# Reading a nanobody interface with a PadR regulator

The target is a bacterial transcriptional regulator of the PadR family, and the sequence used here may represent just one domain.

Target sequence: MSRRSTEEAVARAAPLDSAREAAGVPGSGGPGTADPVAGELRRAGIVPLLVLHLLVSGPSYGNALIEGVSISSGGLIDVNPNTMYPLLRSLEEQGMVTGEWEHPERRSRRFYAITPEGEKERERLAAIVGPRLGEVAGALERLRRELA

Starting nanobody (VHH): EVQLLESGGGEVQPGGSLRLSCAASGFTFSHAIMSWYRQAPGKQREWVSTIFRSGIAVYAESVKGRFTISRDNAKNTLYLQMSSLRAEDTAVYYCAKIYTKDDPDSIQPIPTYYWGQGTLVTVKP

This is the structural model for those sequences.
């Protein structure tokens, strides 16, 4: 289980020119967004990080997590159900969250709670995403000054 | 209809222990996901622990290893065993039953809860 080597991740993070990606197609973001900044953060893992972050404050369910991600990111990150529910299943399969249906005899909302493994994963993702957020914030501030 | 009545709060020295109880009625207790929350003076209510129907229990980081949630379905009672208590544990503790609308398209950031009236835990300085 050495897939998460920091040195390997850094070596593979060859610069992708955000301007080249933005020029490539209409709506130019990665999957699930037209915003190049949001796309870059999604590739760094901000969506699973925000989901796990929200679950630190107590159990929640898919639609509430969708809204919580939007609110927590100030609207920068929006996640539709077609992305959120597979993510939650994947996190559950990996042991990062545990889930249970609200009602035992009819399908309703599935409630998720973070596990100890999920808390470790949240910390790992924060270590990756945090520096990337700093880089993006710095780039945006330089642009704001240039255009002032 | 849903009624939750907490008890077992009181004053305790640092390092001490208390056991909170929550008597529940008005719903099928064995089918419910049950939680404890707490609210210190001047602060927002915060999640402490949740126990699922299966008996799987999860805890806030601040109480992990010190608090144990449990349920007795035959007595319709939820428990919180607290040990190694600290001054920052001083709060009103609330029993909570998770409630959500039947509409799967309803979007809310936090699930709705039925709440008890609370029981005060004071850990002396």
């Amino acid at each position: 289980m050495s897939r998460r080597s920091t040195e390997e991740a850094v070596a593979r993070a060859a610069p992708l020119d955000s301007a080249r990606e933005a020029a490539g197609v209409p709506g130019s973001g990665g999957p699930g967004t037209a915003d190049p900044v949001a796309g870059e953060l999604r590739r760094a893992g901000i969506v699973p990080l925000l989901v796990l972050h929200l679950l630190v404050s107590g159990p929640s369910y898919g639609n509430a997590l969708i809204e919580g991600v939007s609110i927590s990111s100030g609207g920068l990150i929006d996640v539709n159900p077609n992305t959120m529910y597979p993510l939650l299943r994947s996190l559950e399969e990996q042991g990062m969250v545990t889930g249970e249906w609200e009602h035992p005899e009819r399908r309703s909302r599935r409630f998720y709670a973070i596990t100890p493994e999920g808390e470790k994963e949240r910390e790992r993702l924060a270590a990756i995403v945090g520096p990337r957020l700093g880089e993006v914030a710095g780039a945006l501030e330089r642009l704001r000054r240039e255009l002032a | 209809e849903v009624q939750l009545l907490e008890s077992g709060g009181g004053e305790v020295q640092p390092g001490g222990s208390l056991r909170l109880s929550c008597a529940a009625s008005g719903f099928t207790f064995s089918h419910a996901i049950m939680s404890w929350y707490r609210q210190a003076p001047g602060k927002q209510r915060e999640w402490v622990s949740t126990i699922f129907r299966s008996g799987i229990a999860v805890y806030a980081e601040s109480v992990k290893g010190r608090f144990t949630i449990s349920r007795d379905n035959a007595k319709n009672t939820l428990y919180l065993q607290m040990s190694s208590l600290r001054a920052e544990d001083t709060a009103v503790y609330y029993c909570a039953k998770i409630y959500t609308k039947d509409d799967p398209d309803s979007i809310q950031p936090i699930p709705t809860y039925y709440w008890g009236q609370g029981t005060l835990v004071t850990v002396k300085p």

The binding site spans target strands carrying T98 to W101, F111 and A113. Flanking them are a loop containing P59 and Y61 and a largely polar loop from E102 to R109. Numbering runs sequentially along each chain, not by an antibody scheme.

Every structure and outcome here reflects a computer's prediction of the interface, and none is a laboratory measurement. Each variant is compared with the incumbent, the best design so far, and its edits carry forward only if it takes that place.

## The target's P59 loop and neighboring strands

Problem 1. What does T50W/I107Y do by placing aromatic rings in the binder's CDR2 and CDR3 loops?

Solution. The pair is expected to hurt. Binder T50 originally rests on target P59, while binder I107 grazes target N63 and E67. The variant cannot be placed reliably. Crowding is plausible, but neither edit is isolated.

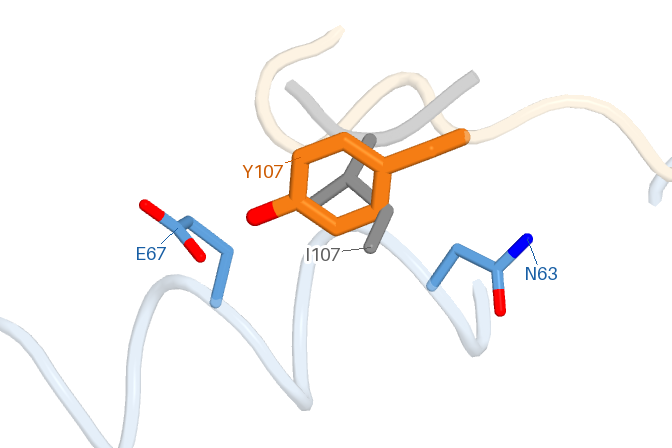
I107Y is overlaid on the incumbent's pose, with the old side chain gray, the new one orange, and target N63 and E67 blue. Each close-up shows one of several predicted models, with close polar atoms joined by dashes; the discussion ignores those that don't recur across predictions.

Problem 2. How does the binder respond to Y113E in CDR3?

Solution. A large loss is predicted. Binder Y113 only brushes target P59, yet glutamate leaves no dependable pose. So light a contact does not explain the result; the ring may instead support CDR3's shape.

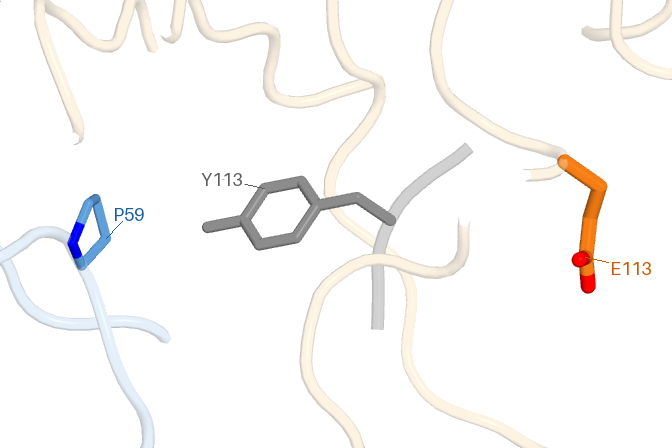
Y113E is overlaid on the incumbent's pose beside target P59.

Problem 3. What follows from T50L/P104T, in CDR2 and CDR3?

Solution. Together they are predicted to be harmless. Leucine still lies against target P59, while binder position 104 gives up faint contacts with target N63 and R109. The pose shifts, costing binder I33 and T100 some contacts, and the incumbent stays.

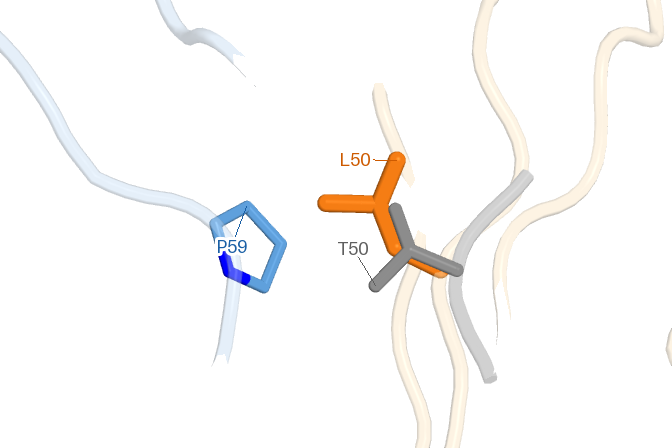
T50L is shown with target P59.

Problem 4. Does S54R, adding a positive charge to CDR2, matter?

Solution. Little change is expected. Binder S54 hydrogen-bonds to target E100. Arginine forms a salt bridge and a backbone hydrogen bond there, and also bonds to target T98 and the G99 backbone. The cost of immobilizing a long side chain may offset these additions.

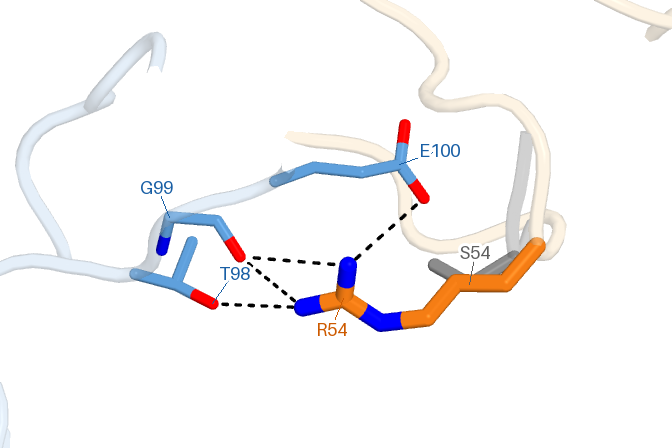
S54R is shown with target T98, G99 and E100.

Problem 5. What happens when Q108L makes CDR3 more hydrophobic?

Solution. The prediction is neutral. Glutamine skims target Y61 and A64, whereas leucine hydrogen-bonds to target Y61 through its backbone. That bond does not use the new side chain and brings no evident advantage.

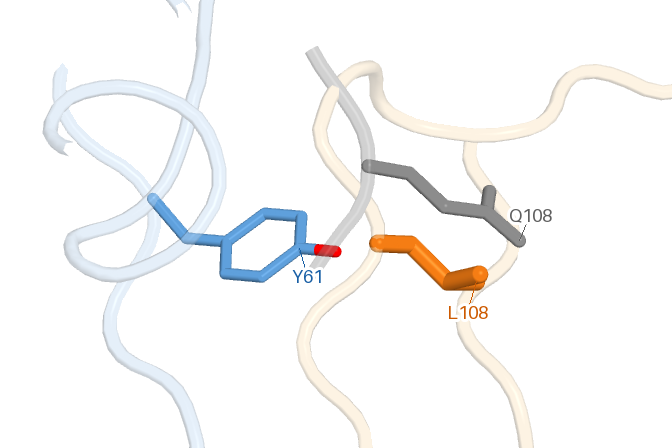
Q108L appears beside target Y61.

Problem 6. How does F52S/I107P, in CDR2 and CDR3, fare?

Solution. It is predicted to be very harmful, with no trustworthy placement. Binder F52 normally covers target G99, E100, F111 and A113, a surface too broad for serine. That is a likely cause, although proline could also distort CDR3 near target N63 and E67.

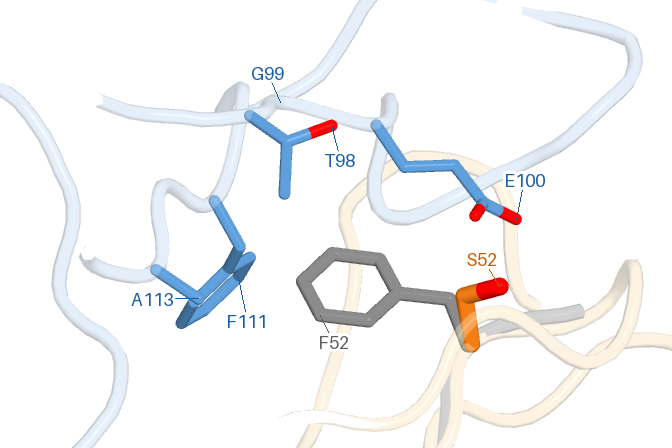
F52S is overlaid on the incumbent's pose among target T98, G99, E100, F111 and A113.

## Around target F111 and the polar loop

Problem 7. What is the effect of H31Q in CDR1?

Solution. The edit is predicted to be harmless. Binder H31 leans on target P104, while glutamine finds no lasting partner, and binder T100 leaves target Y61. The histidine's contact therefore seems dispensable.

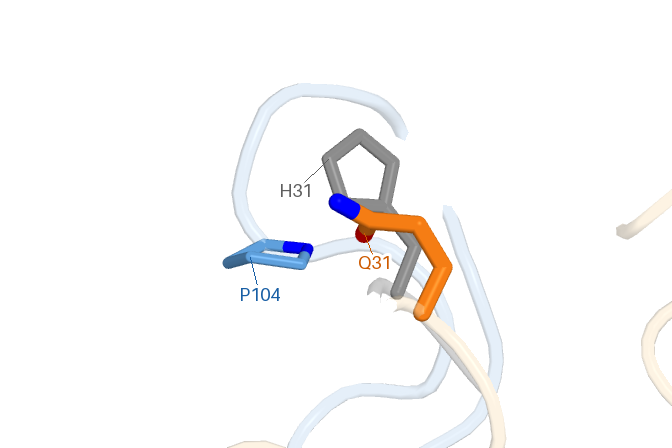
H31Q is shown with target P104.

Problem 8. What comes of I98F, which enlarges a hydrophobic CDR3 residue?

Solution. Neither gain nor loss is predicted. Both side chains meet target F111, but the pose moves, and binder T100 and P111 lose their hold on that residue. The ring appears to trade contacts without improving the fit.

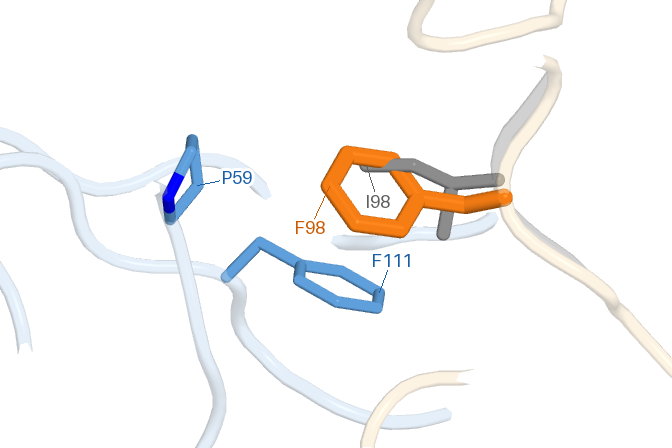
I98F is shown with target P59 and F111.

Problem 9. Does P104F in CDR3 alter the ranking?

Solution. No real difference is expected. The binder's proline grazes target N63 and R109, and phenylalanine merely grazes target S108, while binder I33 slips off target F111. The ring apparently finds no pocket.

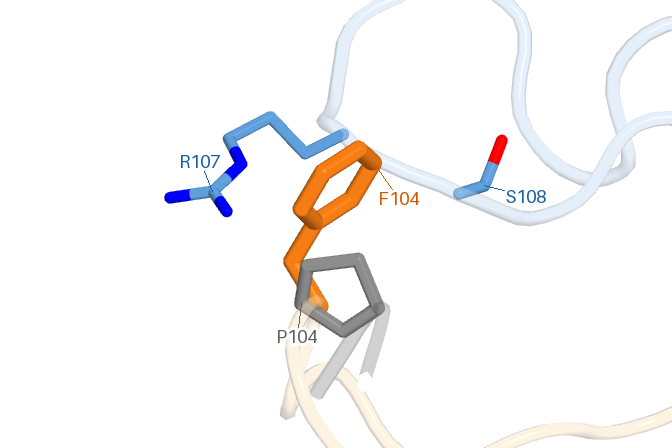
P104F appears near target R107 and S108, with the old binder overlaid on the new pose.

Problem 10. What does K101S do by removing a CDR3 charge?

Solution. It is expected to help, and this variant becomes the incumbent. The backbone of binder K101 bonds to target R109; serine only lightly touches target E102, R107 and R109. Binder P104 settles against target R107, while binder T100 loses contacts. Removing a positive charge beside an arginine-rich loop may ease repulsion.

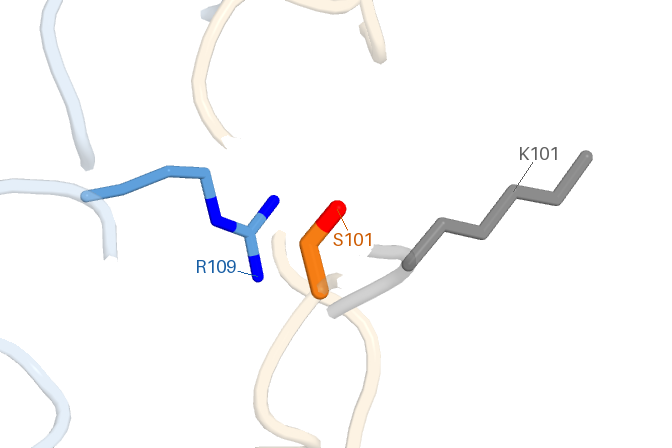
K101S is shown with target R109.

## The patch at target Y61 and F111

Problem 11. How does V58Y/P111M, enlarging side chains in CDR2 and CDR3, compare?

Solution. The predicted loss is large. Tyrosine keeps valine's contact with target A113 and adds hydrogen bonds to target T98 and E100. Methionine keeps proline's contacts with target Y61 and F111, adding S60 and A64. However, binder R53 loses its salt bridge to target E100, and binder F52 exchanges target A113 for P59. The bulk may disturb more valuable contacts, though neither edit can be singled out.

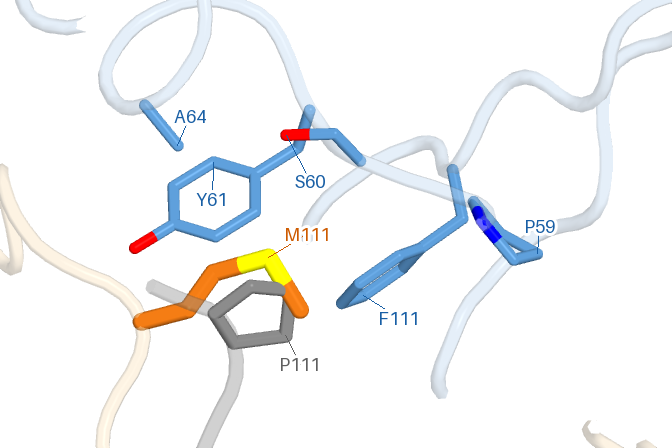
P111M is shown with target P59, S60, Y61, A64 and F111.

Problem 12. What about P111W alone in CDR3?

Solution. This edit is expected to hurt badly. Binder P111 nestles against target Y61 and F111, whereas tryptophan only skims target S60. Consistent with the methionine variant, this spot seems to suit a compact, rigid residue.

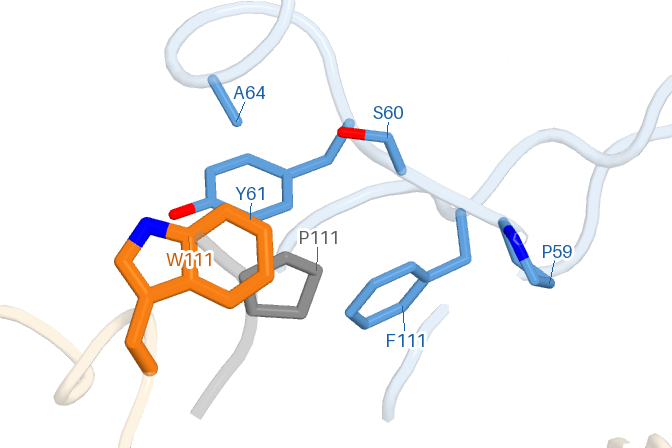
P111W is shown with target P59, S60, Y61, A64 and F111.

## CDR1 and CDR3 along target E102 to F111

Problem 13. With K101S in place, what does P104I do in CDR3?

Solution. It is predicted to be harmful. Binder P104 now rests on target R107 and S108, but isoleucine holds no stable contact, and binder R53 loses its bond to the target E102 backbone. Earlier replacements are tolerated while this proline is scarcely engaged, so its value probably depends on context.

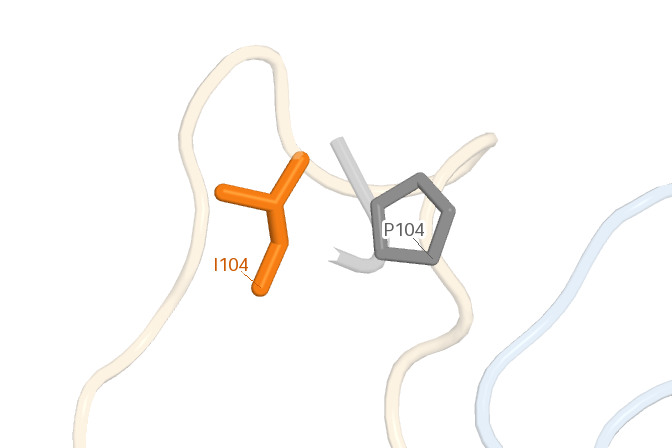
P104I is shown with the old binder overlaid on the new pose and no target residue close enough to draw.

Problem 14. How does the CDR3 pair Y99K/Q108S perform?

Solution. A predicted gain makes it the incumbent. Binder position 99 keeps its backbone bond to target R109, and binder position 108 replaces light contacts with a backbone bond to target Y61. Binder T100 and S101 engage target E102, while binder P104 releases target R107. Since Q108L makes the same Y61 bond without benefit, a resettled CDR3 may be the better explanation. Neither edit earns the credit alone.

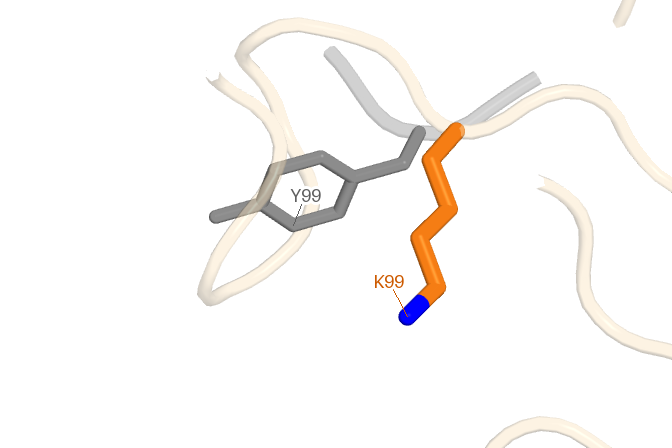
Y99K is shown with no target residue close enough to draw.

Problem 15. What results from I33K/D102Y, in CDR1 and CDR3?

Solution. The pair is expected to hurt severely, and no reliable pose emerges. In the incumbent, binder I33 touches target F111 and binder D102 forms a salt bridge with target R106. Putting charge into a hydrophobic contact, removing the charge pair, or both could be responsible.

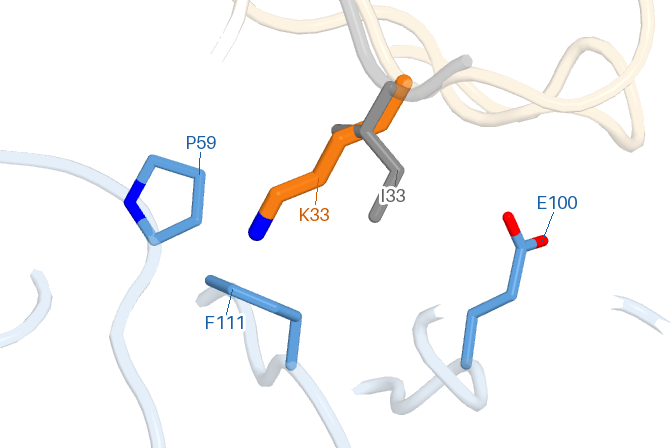
I33K is overlaid on the incumbent's pose near target P59, E100 and F111.

Problem 16. What does T100I/S108P do by removing hydroxyl groups from CDR3?

Solution. The prediction is essentially unchanged. Isoleucine retains threonine's contact with target E102 and reaches H103, and binder I98 meets target Y61. Proline drops serine's bond to target Y61 and just brushes E67. Other polar links disappear, including the salt bridge to target R106, perhaps balancing the added packing.

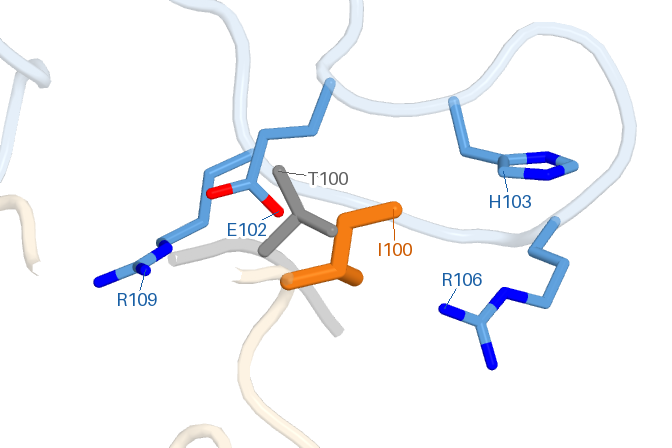
T100I is shown with target E102, H103, R106 and R109.

Problem 17. How does CDR1 take the negative charge of H31D?

Solution. It is predicted to be harmless. Aspartate gives up histidine's contact with target P104 and only grazes target E102. As with glutamine, this suggests a permissive position.

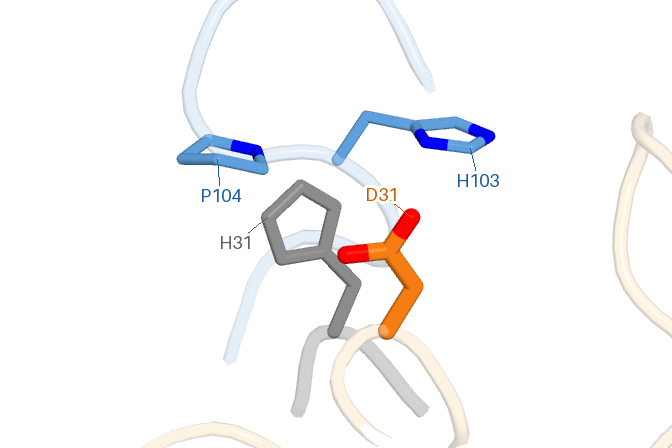
H31D is shown with target H103 and P104.

Problem 18. What does I98L, moving a side-chain branch in CDR3, change?

Solution. The edit is predicted to be helpful and is kept. Leucine, like isoleucine, sits against target F111. The backbone bond of binder S108 switches from target Y61 to R109, and binder S101 loses a bond to target E102. These contacts do not clearly explain the gain; leucine's shape may fit better than isoleucine's or phenylalanine's.

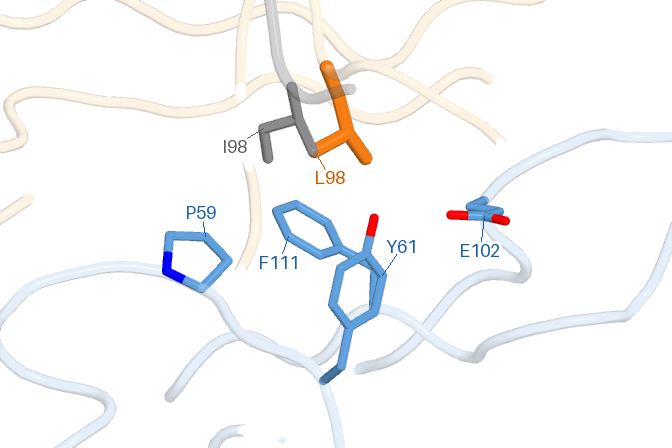
I98L is shown with target P59, Y61, E102 and F111.

## The whole interface

The best design overall carries I98L/Y99K/K101S/Q108S, all in CDR3. It represents a large predicted gain over the start, with a confidently modelled interface.

Final sequence: EVQLLESGGGEVQPGGSLRLSCAASGFTFSHAIMSWYRQAPGKQREWVSTIFRSGIAVYAESVKGRFTISRDNAKNTLYLQMSSLRAEDTAVYYCAKLKTSDDPDSISPIPTYYWGQGTLVTVKP

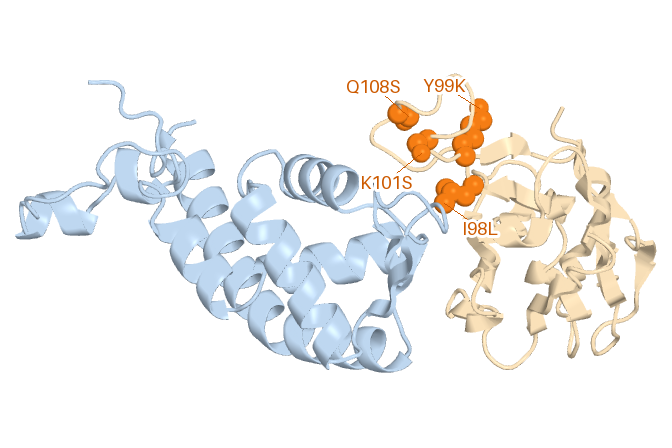
The final complex shows the target in pale blue, the binder in pale orange, and side chains that differ from the start as orange spheres.

The predictions favor a hydrophobic cluster around target F111: aliphatic binder I33 and L98, aromatic F52 and compact P111. Nearby, binder W47 and T50 cover target P59, and binder V58 meets target A113. Polar partners complete the interface, with binder R53 and S54 at target E100, a small binder S101 at target E102, and acidic binder D102 at target R106.

They argue against bulk at binder position 111, glutamate in place of binder Y113, and isoleucine in place of an engaged binder P104. Paired edits also suggest, less certainly, avoiding a small residue at binder position 52, a charge at 33, or large rings at 50 and 58. Binder positions 31 and 54 appear more forgiving. Overall, the predictions favor preserving the central packing while making modest adjustments to CDR3.